Designing a minibinder for a Bursaphelenchus Nudix hydrolase domain-containing protein

How can a small helical protein cover a greasy surface while accommodating the charges and backbone polar groups around it? This site on a Nudix hydrolase domain-containing protein from Bursaphelenchus mixes leucines and aromatic rings with arginines and glutamates. Burying hydrocarbon is generally favorable, but a polar group that loses its water needs a new partner.

Target sequence: MGFATITSSAVIIPSTATPLESVPGSAQAMAAASASKANRRWKSKNGERVRDACGYRLRAAGICARRNSAGEWELLLVSAQRGPHGWVIPGGGIELGEQIHEAVLREVEEEAGVRCEILETLGEFKCDDRLHRTTLFLLNAVEALDEWEDGRSGRQRRWAELRHAFELVKPTQRIMLELSAQRM

Starting binder, 72 residues: MSREEEEARRRVREAVEAKGEKVSDAFLDFAMMVALYYARDEKDPAEKIRKLALFAAFVLKEWAGIDIEVEE

Predicted complex (target, then binder):
Amino acid sequence: MGFATITSSAVIIPSTATPLESVPGSAQAMAAASASKANRRWKSKNGERVRDACGYRLRAAGICARRNSAGEWELLLVSAQRGPHGWVIPGGGIELGEQIHEAVLREVEEEAGVRCEILETLGEFKCDDRLHRTTLFLLNAVEALDEWEDGRSGRQRRWAELRHAFELVKPTQRIMLELSAQRM
Amino acid sequence: MSREEEEARRRVREAVEAKGEKVSDAFLDFAMMVALYYARDEKDPAEKIRKLALFAAFVLKEWAGIDIEVEE
């Protein structure tokens, strides 16, 4: 039942402003202490999406870039799971109790089968149409796995040349690569 | 890394330092990667260096808040 705008399938961040035990979600709901249903919750695992006080789903995404043997940049993309077929920068919603930097590493390993380390936090991109706030990270690939969680379900990964990567991603993700994102 | 990319990167880092700012190698690589996309069709080496530096400066301003001046 969603609280606010949408309550469907997966959530969190410490966007709550409550001083001590972060209550889930909206800070303002005053603490676990008070609030009515605004006190809820965080769903665990696959059932709950972590959102900020305004209902934005909190997400992390990772730009994993490398140079090929010709010295040209390549970006790690994964096949899209919804909508028209396409390619996307790996990422997803944070889970209850998870920090945003943990989420990006988990999502890239689950979706693309690549273990990474974080080189930089690049900023945050907000998409009002979808009510998403995505923190974008620059990553270094440490290890590519031959089998990985989403790969077992048929999801593919691709190291795409820079020009093609910008053209292959959805327009909203291209904007994240382009420079119009807001900073936090 | 091409000669144009190396030169543009050097100019951008020098401009950052001239402002008394700092930028990590990783963030500068990100800025150059984006600039390479936007300057991808430029064939003249001198113009490519100029465009790369300008686009990278724009990335640093928008994403890192570092406002530098590079030669047009």

Every structure and binding outcome here is computed rather than measured. Each round changes the working design, meaning the best binder so far, and is judged against it. Target residues are identified as such, and all others belong to the binder.

Round 1. Can I change valine 34 to alanine and alanine 64 to leucine without losing binding? Prediction: No, binding is expected to drop sharply. Val34, in helix 2, rests against target Leu179, while Ala64, in helix 3, has no steady partner. Alanine may leave a hydrophobic gap at position 34, but the variant cannot be placed reliably and either change could be responsible. The starting design stays.

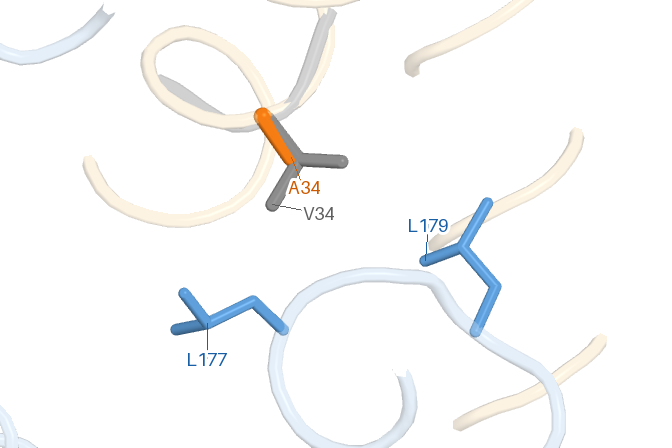
Valine 34 to alanine near target Leu177 and Leu179, with the old side chain gray, the new one orange and target residues blue. These views use one predicted model apiece and draw its polar contacts as dashes; the description keeps to bonds found in a majority of the models.

Round 2. With tyrosine 37 to phenylalanine and alanine 64 to threonine, is the binder tighter or looser? Prediction: Looser, so neither change is kept. Tyr37, in helix 2, lies against target Arg163 and Phe166. Phenylalanine removes its hydroxyl, while threonine generally suits a helix less well than alanine. With no dependable model of the complex, the cause remains open.

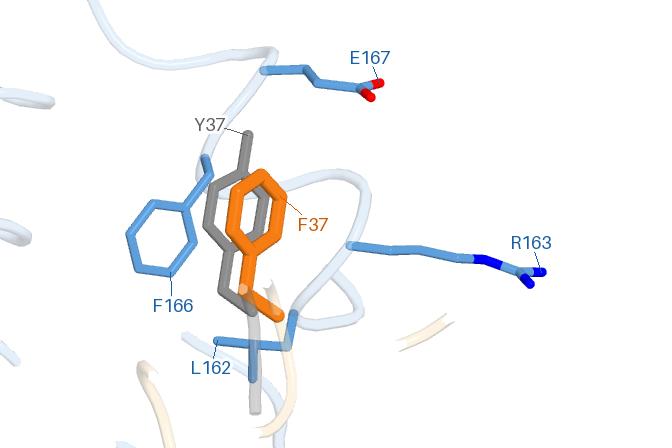
Tyrosine 37 to phenylalanine near target Arg163, Phe166 and Glu167.

Round 3. Is binding lost with tyrosine 38 to phenylalanine, phenylalanine 58 to asparagine and tryptophan 63 to tyrosine? Prediction: No, modelled binding improves, and all three carry forward. In helix 2, position 38 gives up its hydrogen bond to target Glu178 but still touches it, adding target Phe166 and Ala181. In helix 3, Asn58 trades packing against target Leu179 for a hydrogen bond to the backbone of target Ser180. Tyr63 keeps target Leu122 and Leu179, loses target Gly123 and Leu136, and bonds to the backbone of target Met176. These backbone bonds may help, though no change is tested alone.

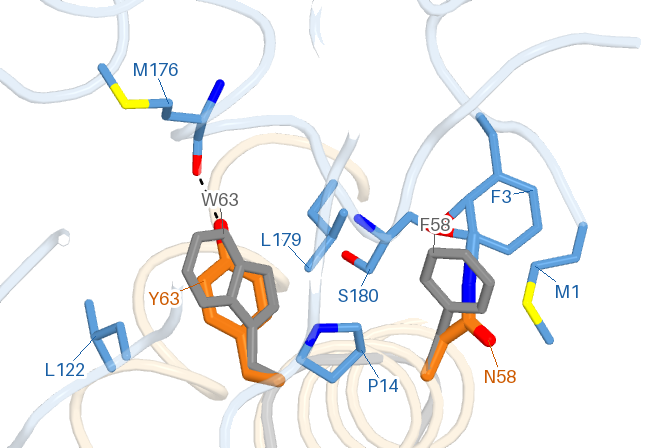
Tryptophan 63 to tyrosine and phenylalanine 58 to asparagine near target Leu122, Met176, Leu179 and Ser180.

Round 4. Can I safely order aspartate 29 to glutamate, phenylalanine 30 to methionine and phenylalanine 38 to tyrosine? Prediction: No, a large loss is expected, and the working design stands. Along helix 2, Asp29 touches target Trp73, and Phe30 sits among target Ile63, Leu122 and Leu138. Flexible methionine may cover that patch less well than a ring, but the variant's position is uncertain, and Glu29 or the restored Tyr38 could also matter.

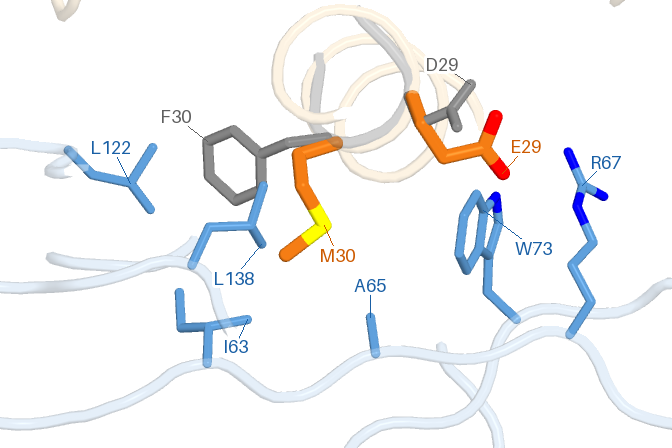
Phenylalanine 30 to methionine and aspartate 29 to glutamate near target Ile63, Trp73 and Leu122.

Round 5. Do phenylalanine 55 to tyrosine and glutamate 62 to isoleucine make a tighter or looser binder? Prediction: Neither; computed affinity is about the same. In helix 3, Tyr55 reaches target Met184, where phenylalanine had no consistent contact. Position 62 leaves target Ser180 for target Leu179 and Arg183. The new packing brings no clear benefit, and the pair is not adopted.

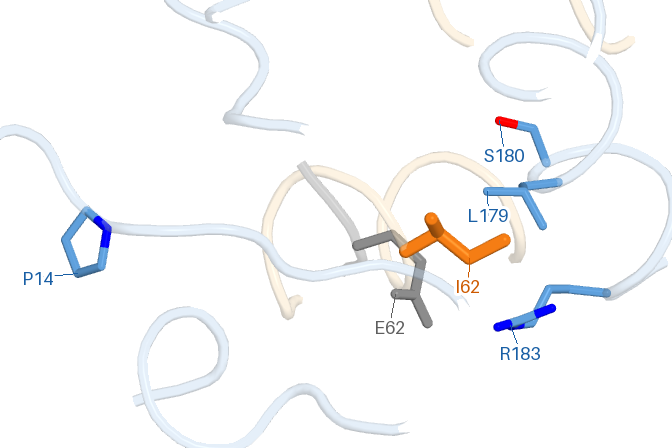
Glutamate 62 to isoleucine near target Leu179, Ser180 and Arg183.

Round 6. Is binding lost with arginine 40 to tyrosine and glutamate 62 to leucine? Prediction: Yes, modelled binding declines steeply, and both are dropped. Arg40, in a loop, only grazes target Arg163, and Glu62 rests against target Ser180. These modest contacts do not explain so large a loss, and no trustworthy bound arrangement emerges.

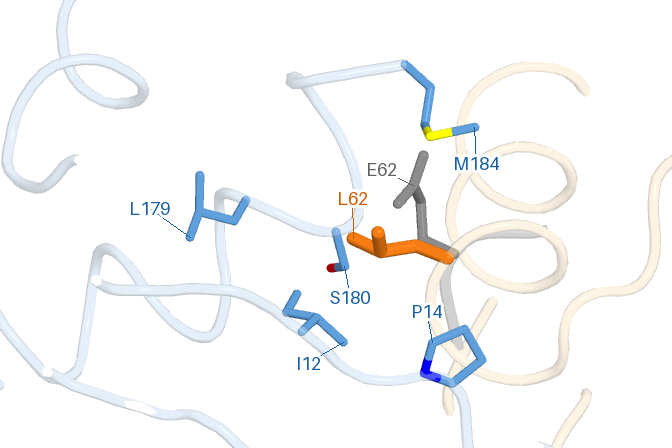
Glutamate 62 to leucine near target Leu179, Ser180 and Met184.

Round 7. Can I change asparagine 58 to lysine and glutamate 62 to isoleucine without sacrificing binding? Prediction: Yes, binding is expected to hold roughly steady. Lys58 loses the bond to target Ser180 and meets target Leu179, while Ile62 moves to target Arg183. The binder shifts, also bringing Phe38 and Val59 against target Leu179. This packing may offset the lost bond, and the working design is unchanged.

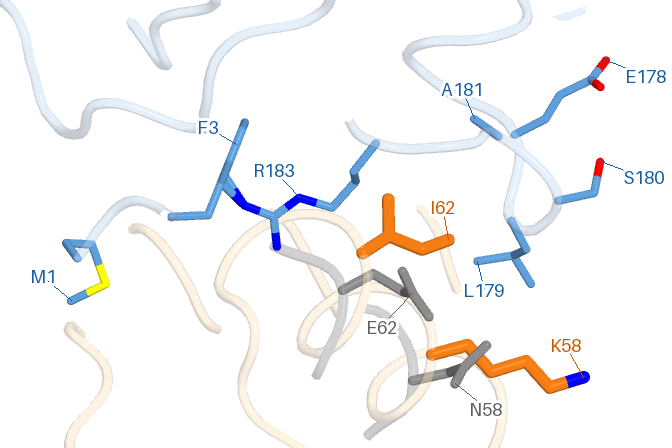
Glutamate 62 to isoleucine and asparagine 58 to lysine near target Leu179, Ser180 and Arg183.

Round 8. Is the variant with phenylalanine 27 to tyrosine and tyrosine 63 to tryptophan tighter or looser? Prediction: Much tighter, and it becomes the working design. Tyr27, in helix 2, keeps the ring's contacts with target Glu120 and Leu122 and adds a hydrogen bond to the latter's backbone. Trp63 gives up tyrosine's bond to target Met176 but spreads across target Ile12, Leu122, Gly123, Leu136 and Met176. It also hydrogen-bonds to target Ser180 and, backbone to backbone, to target Ser15. Both rings plausibly help by combining burial with polar pairing, though their shares cannot be separated.

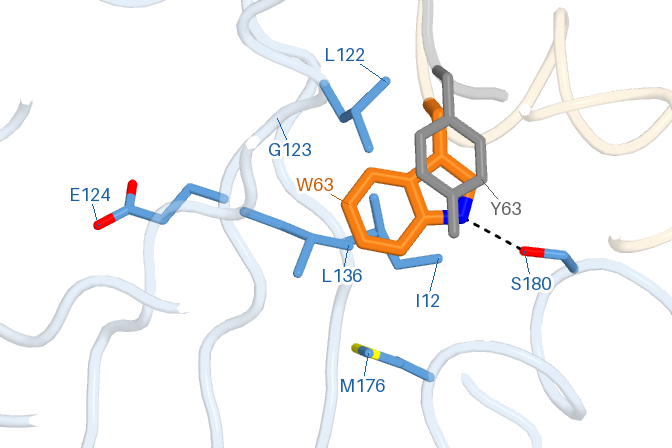
Tyrosine 63 to tryptophan near target Ile12, Leu122, Leu136 and Met176.

Round 9. Does binding suffer with methionine 1 to serine and aspartate 29 to tryptophan? Prediction: Yes, computed binding falls greatly, so neither is retained. Met1, in the opening loop, leans on target Arg67, and Asp29 on target Trp73. Serine may be too short or tryptophan too bulky, but the complex is too uncertain to tell.

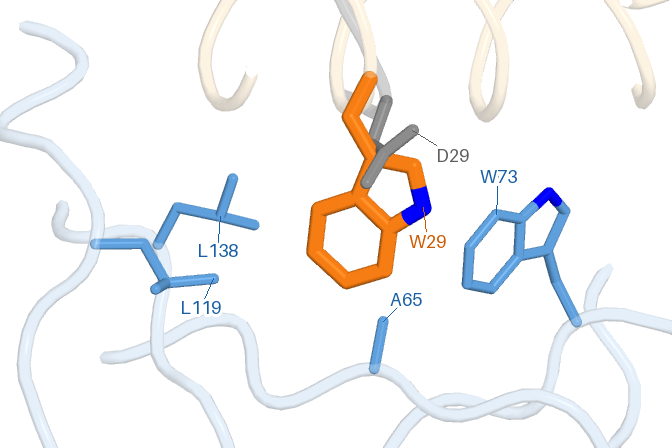
Aspartate 29 to tryptophan near target Trp73 and Leu119.

Round 10. Can I order tyrosine 37 to isoleucine and phenylalanine 55 to methionine without worrying about binding? Prediction: Yes, expected binding stays about level. Ile37 keeps target Phe166 and exchanges target Arg163 and Glu167 for target Leu162. Phe55 now touches target Ala181 and Met184, and methionine keeps only the latter. Both positions seem to accept other hydrophobic shapes, but the working design stays.

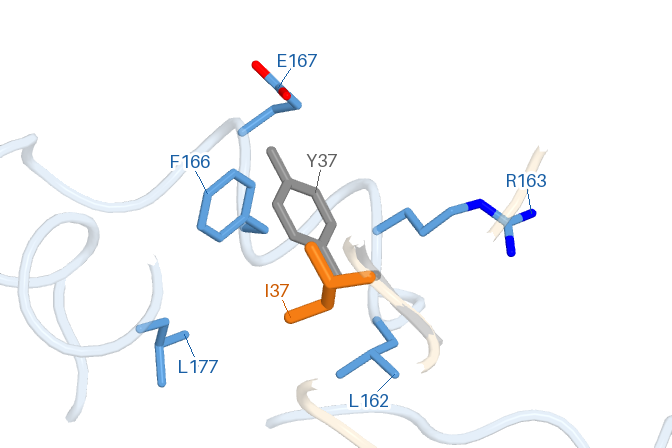
Tyrosine 37 to isoleucine near target Leu162, Arg163 and Phe166.

Round 11. Do glutamate 5 to lysine and glutamate 62 to tryptophan tighten or loosen binding? Prediction: They loosen it greatly and are set aside. Glu5, in helix 1, forms a salt bridge with target Arg67, and Glu62 now forms one with target Arg183. The variant has no reliable placement. Lysine may repel target Arg67, and tryptophan may crowd its surroundings.

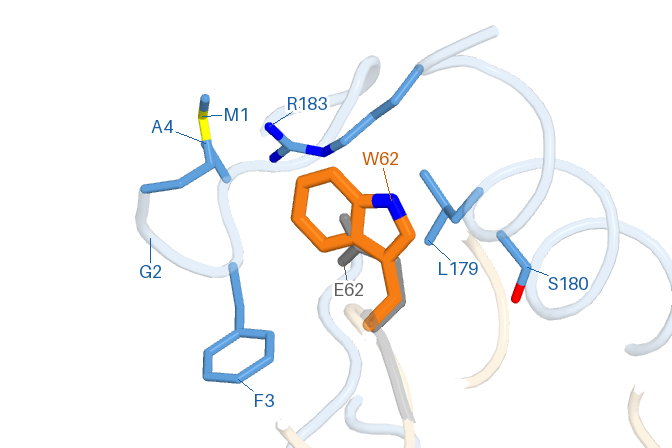
Glutamate 62 to tryptophan near target Leu179, Ser180 and Arg183.

Round 12. Is binding lost with tyrosine 27 to histidine and methionine 33 to phenylalanine? Prediction: Yes, a severe decline is expected, and both are rejected. Met33, in helix 2, fits among target Ala65, Trp73 and Leu162, where a rigid ring may not. Histidine could also cover target Leu122 less well than tyrosine. No convincing complex is available to check either idea.

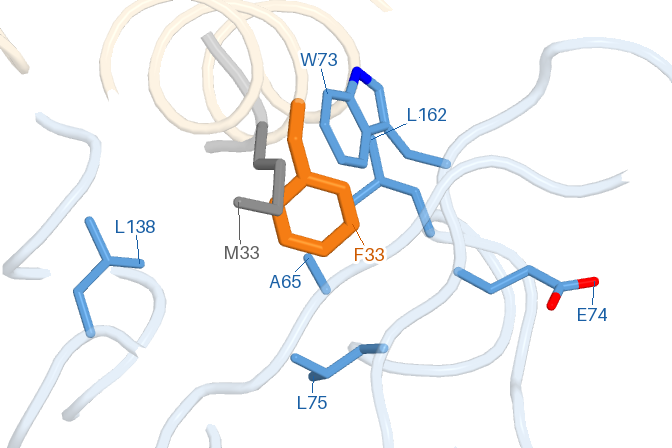
Methionine 33 to phenylalanine near target Ala65, Trp73 and Leu162.

Round 13. Can I safely combine methionine 33 to tryptophan, asparagine 58 to phenylalanine and glycine 65 to methionine? Prediction: No, modelled binding drops sharply, and none carries forward. Phenylalanine cannot make Asn58's side-chain bond to target Ser180, and tryptophan may overfill Met33's niche. Gly65, which brushes target Pro14, may give its loop needed flexibility. How this variant would sit is unresolved.

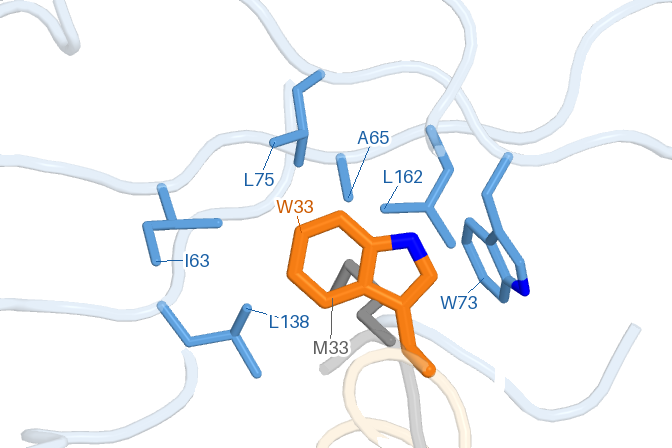
Methionine 33 to tryptophan near target Ala65, Trp73, Leu75 and Leu162.

Round 14. With serine 24 to arginine and tryptophan 63 to asparagine, is the binder tighter or looser? Prediction: Far looser, so the working design remains. Ser24, in a loop, hydrogen-bonds to target Glu120, and arginine may not fit there. Asparagine probably cannot replace Trp63's broad cover of target Ile12, Leu122 and Leu136, although the new contacts cannot be read with confidence.

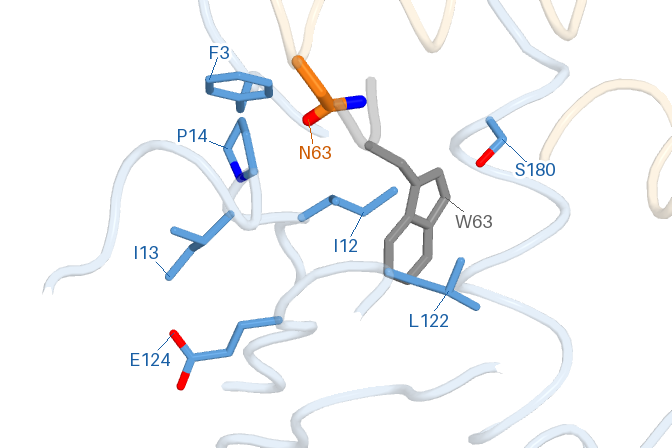
Tryptophan 63 to asparagine near target Ile12, Leu122 and Ser180.

Round 15. Do glutamate 5 to glutamine and tyrosine 27 to glutamine cost binding? Prediction: Yes, the computed loss is large, and both are discarded. One removes the charge paired with target Arg67, the other the ring lying over target Glu120 and Leu122. Either could explain why the variant finds no well-defined place on the target.

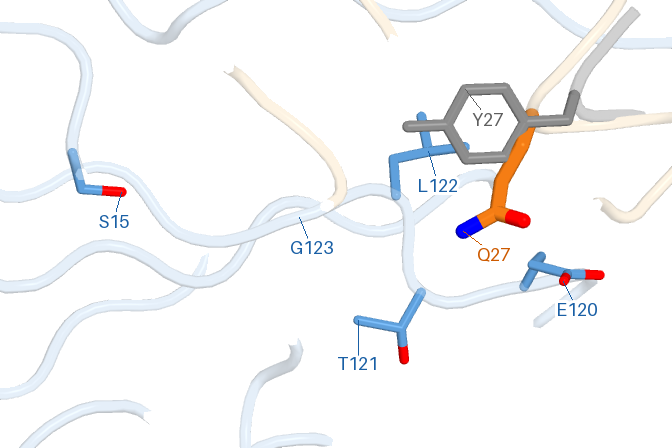
Tyrosine 27 to glutamine near target Glu120 and Leu122.

Round 16. Can I change methionine 1 to phenylalanine and glutamate 62 to leucine and keep binding intact? Prediction: No, binding is expected to be far weaker, and neither stays. Phe1 keeps target Arg67 and adds target Trp73, while Leu62 loses the salt bridge and only skims target Leu179 and Ser180. The binder shifts, separating Ala26 from target Leu119, Leu36 from target Leu162 and Tyr37 from target Glu167. Fresh contacts with target Leu75 and Phe125 apparently do not compensate.

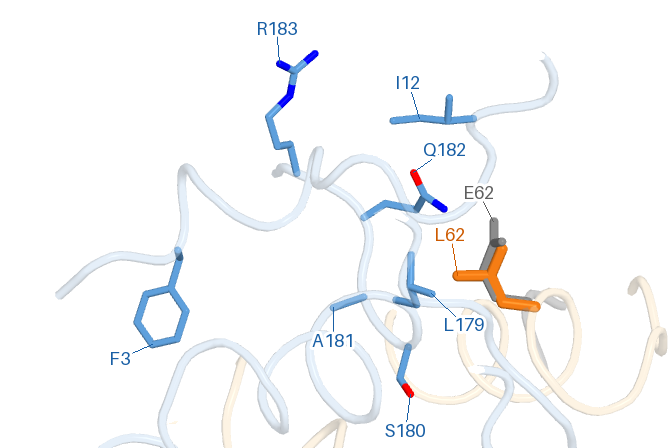
Glutamate 62 to leucine near target Leu179, Ser180 and Arg183.

Round 17. Do phenylalanine 55 to leucine and glutamate 62 to asparagine give a tighter or looser binder? Prediction: Tighter, and both are kept. Leu55 loses target Met184 and scarcely reaches target Ala181. Asn62 replaces the salt bridge to target Arg183 with hydrogen bonds to the backbone of target Leu179, Ser180 and Gln182. Its amide plausibly suits backbone groups exposed where that target helix ends, though Leu55 may contribute too.

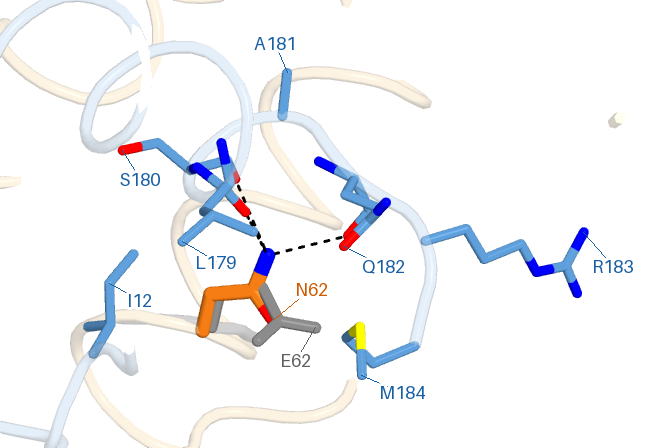
Glutamate 62 to asparagine near target Leu179, Ser180 and Gln182.

The best design overall comes from round 17 and is predicted to bind far better than the start. It carries Tyr27, Phe38, Leu55, Asn58 and Asn62, with the original Trp63 restored.

Final sequence: MSREEEEARRRVREAVEAKGEKVSDAYLDFAMMVALYFARDEKDPAEKIRKLALLAANVLKNWAGIDIEVEE

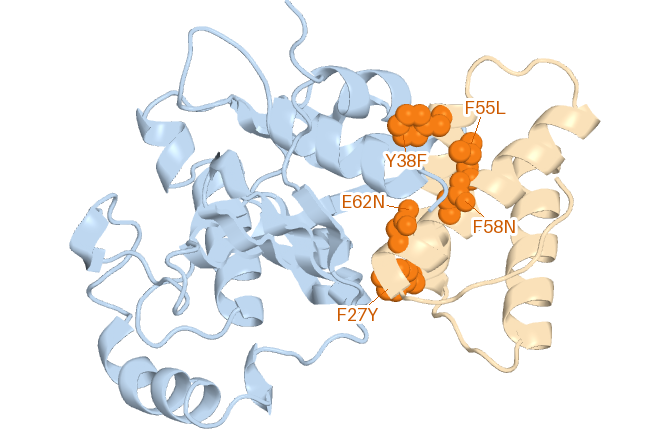
The final complex, with the target pale blue, the binder pale orange and side chains that differ from the start as orange spheres.

The predictions favor a hydrophobic center built from helices 2 and 3. Tyr27, Phe30 and Trp63 set aromatic rings around target Leu122, with the tyrosine and tryptophan also hydrogen-bonding. Flexible Met33 sits beside target Trp73, and Phe38 lies against target Leu177, Glu178 and Ala181. Positions 37 and 55 appear to allow some hydrophobic variety.

At the edges, they favor short amides at 58 and 62 for the target backbone from Leu179 to Gln182, an acid at 5 for target Arg67, and serine at 24 for target Glu120. They disfavor variants with rings at 33, smaller polar residues at 27 or 63, leucine or tryptophan at 62, or no negative charge at 5. Because every round combines changes, each single-position preference remains an inference.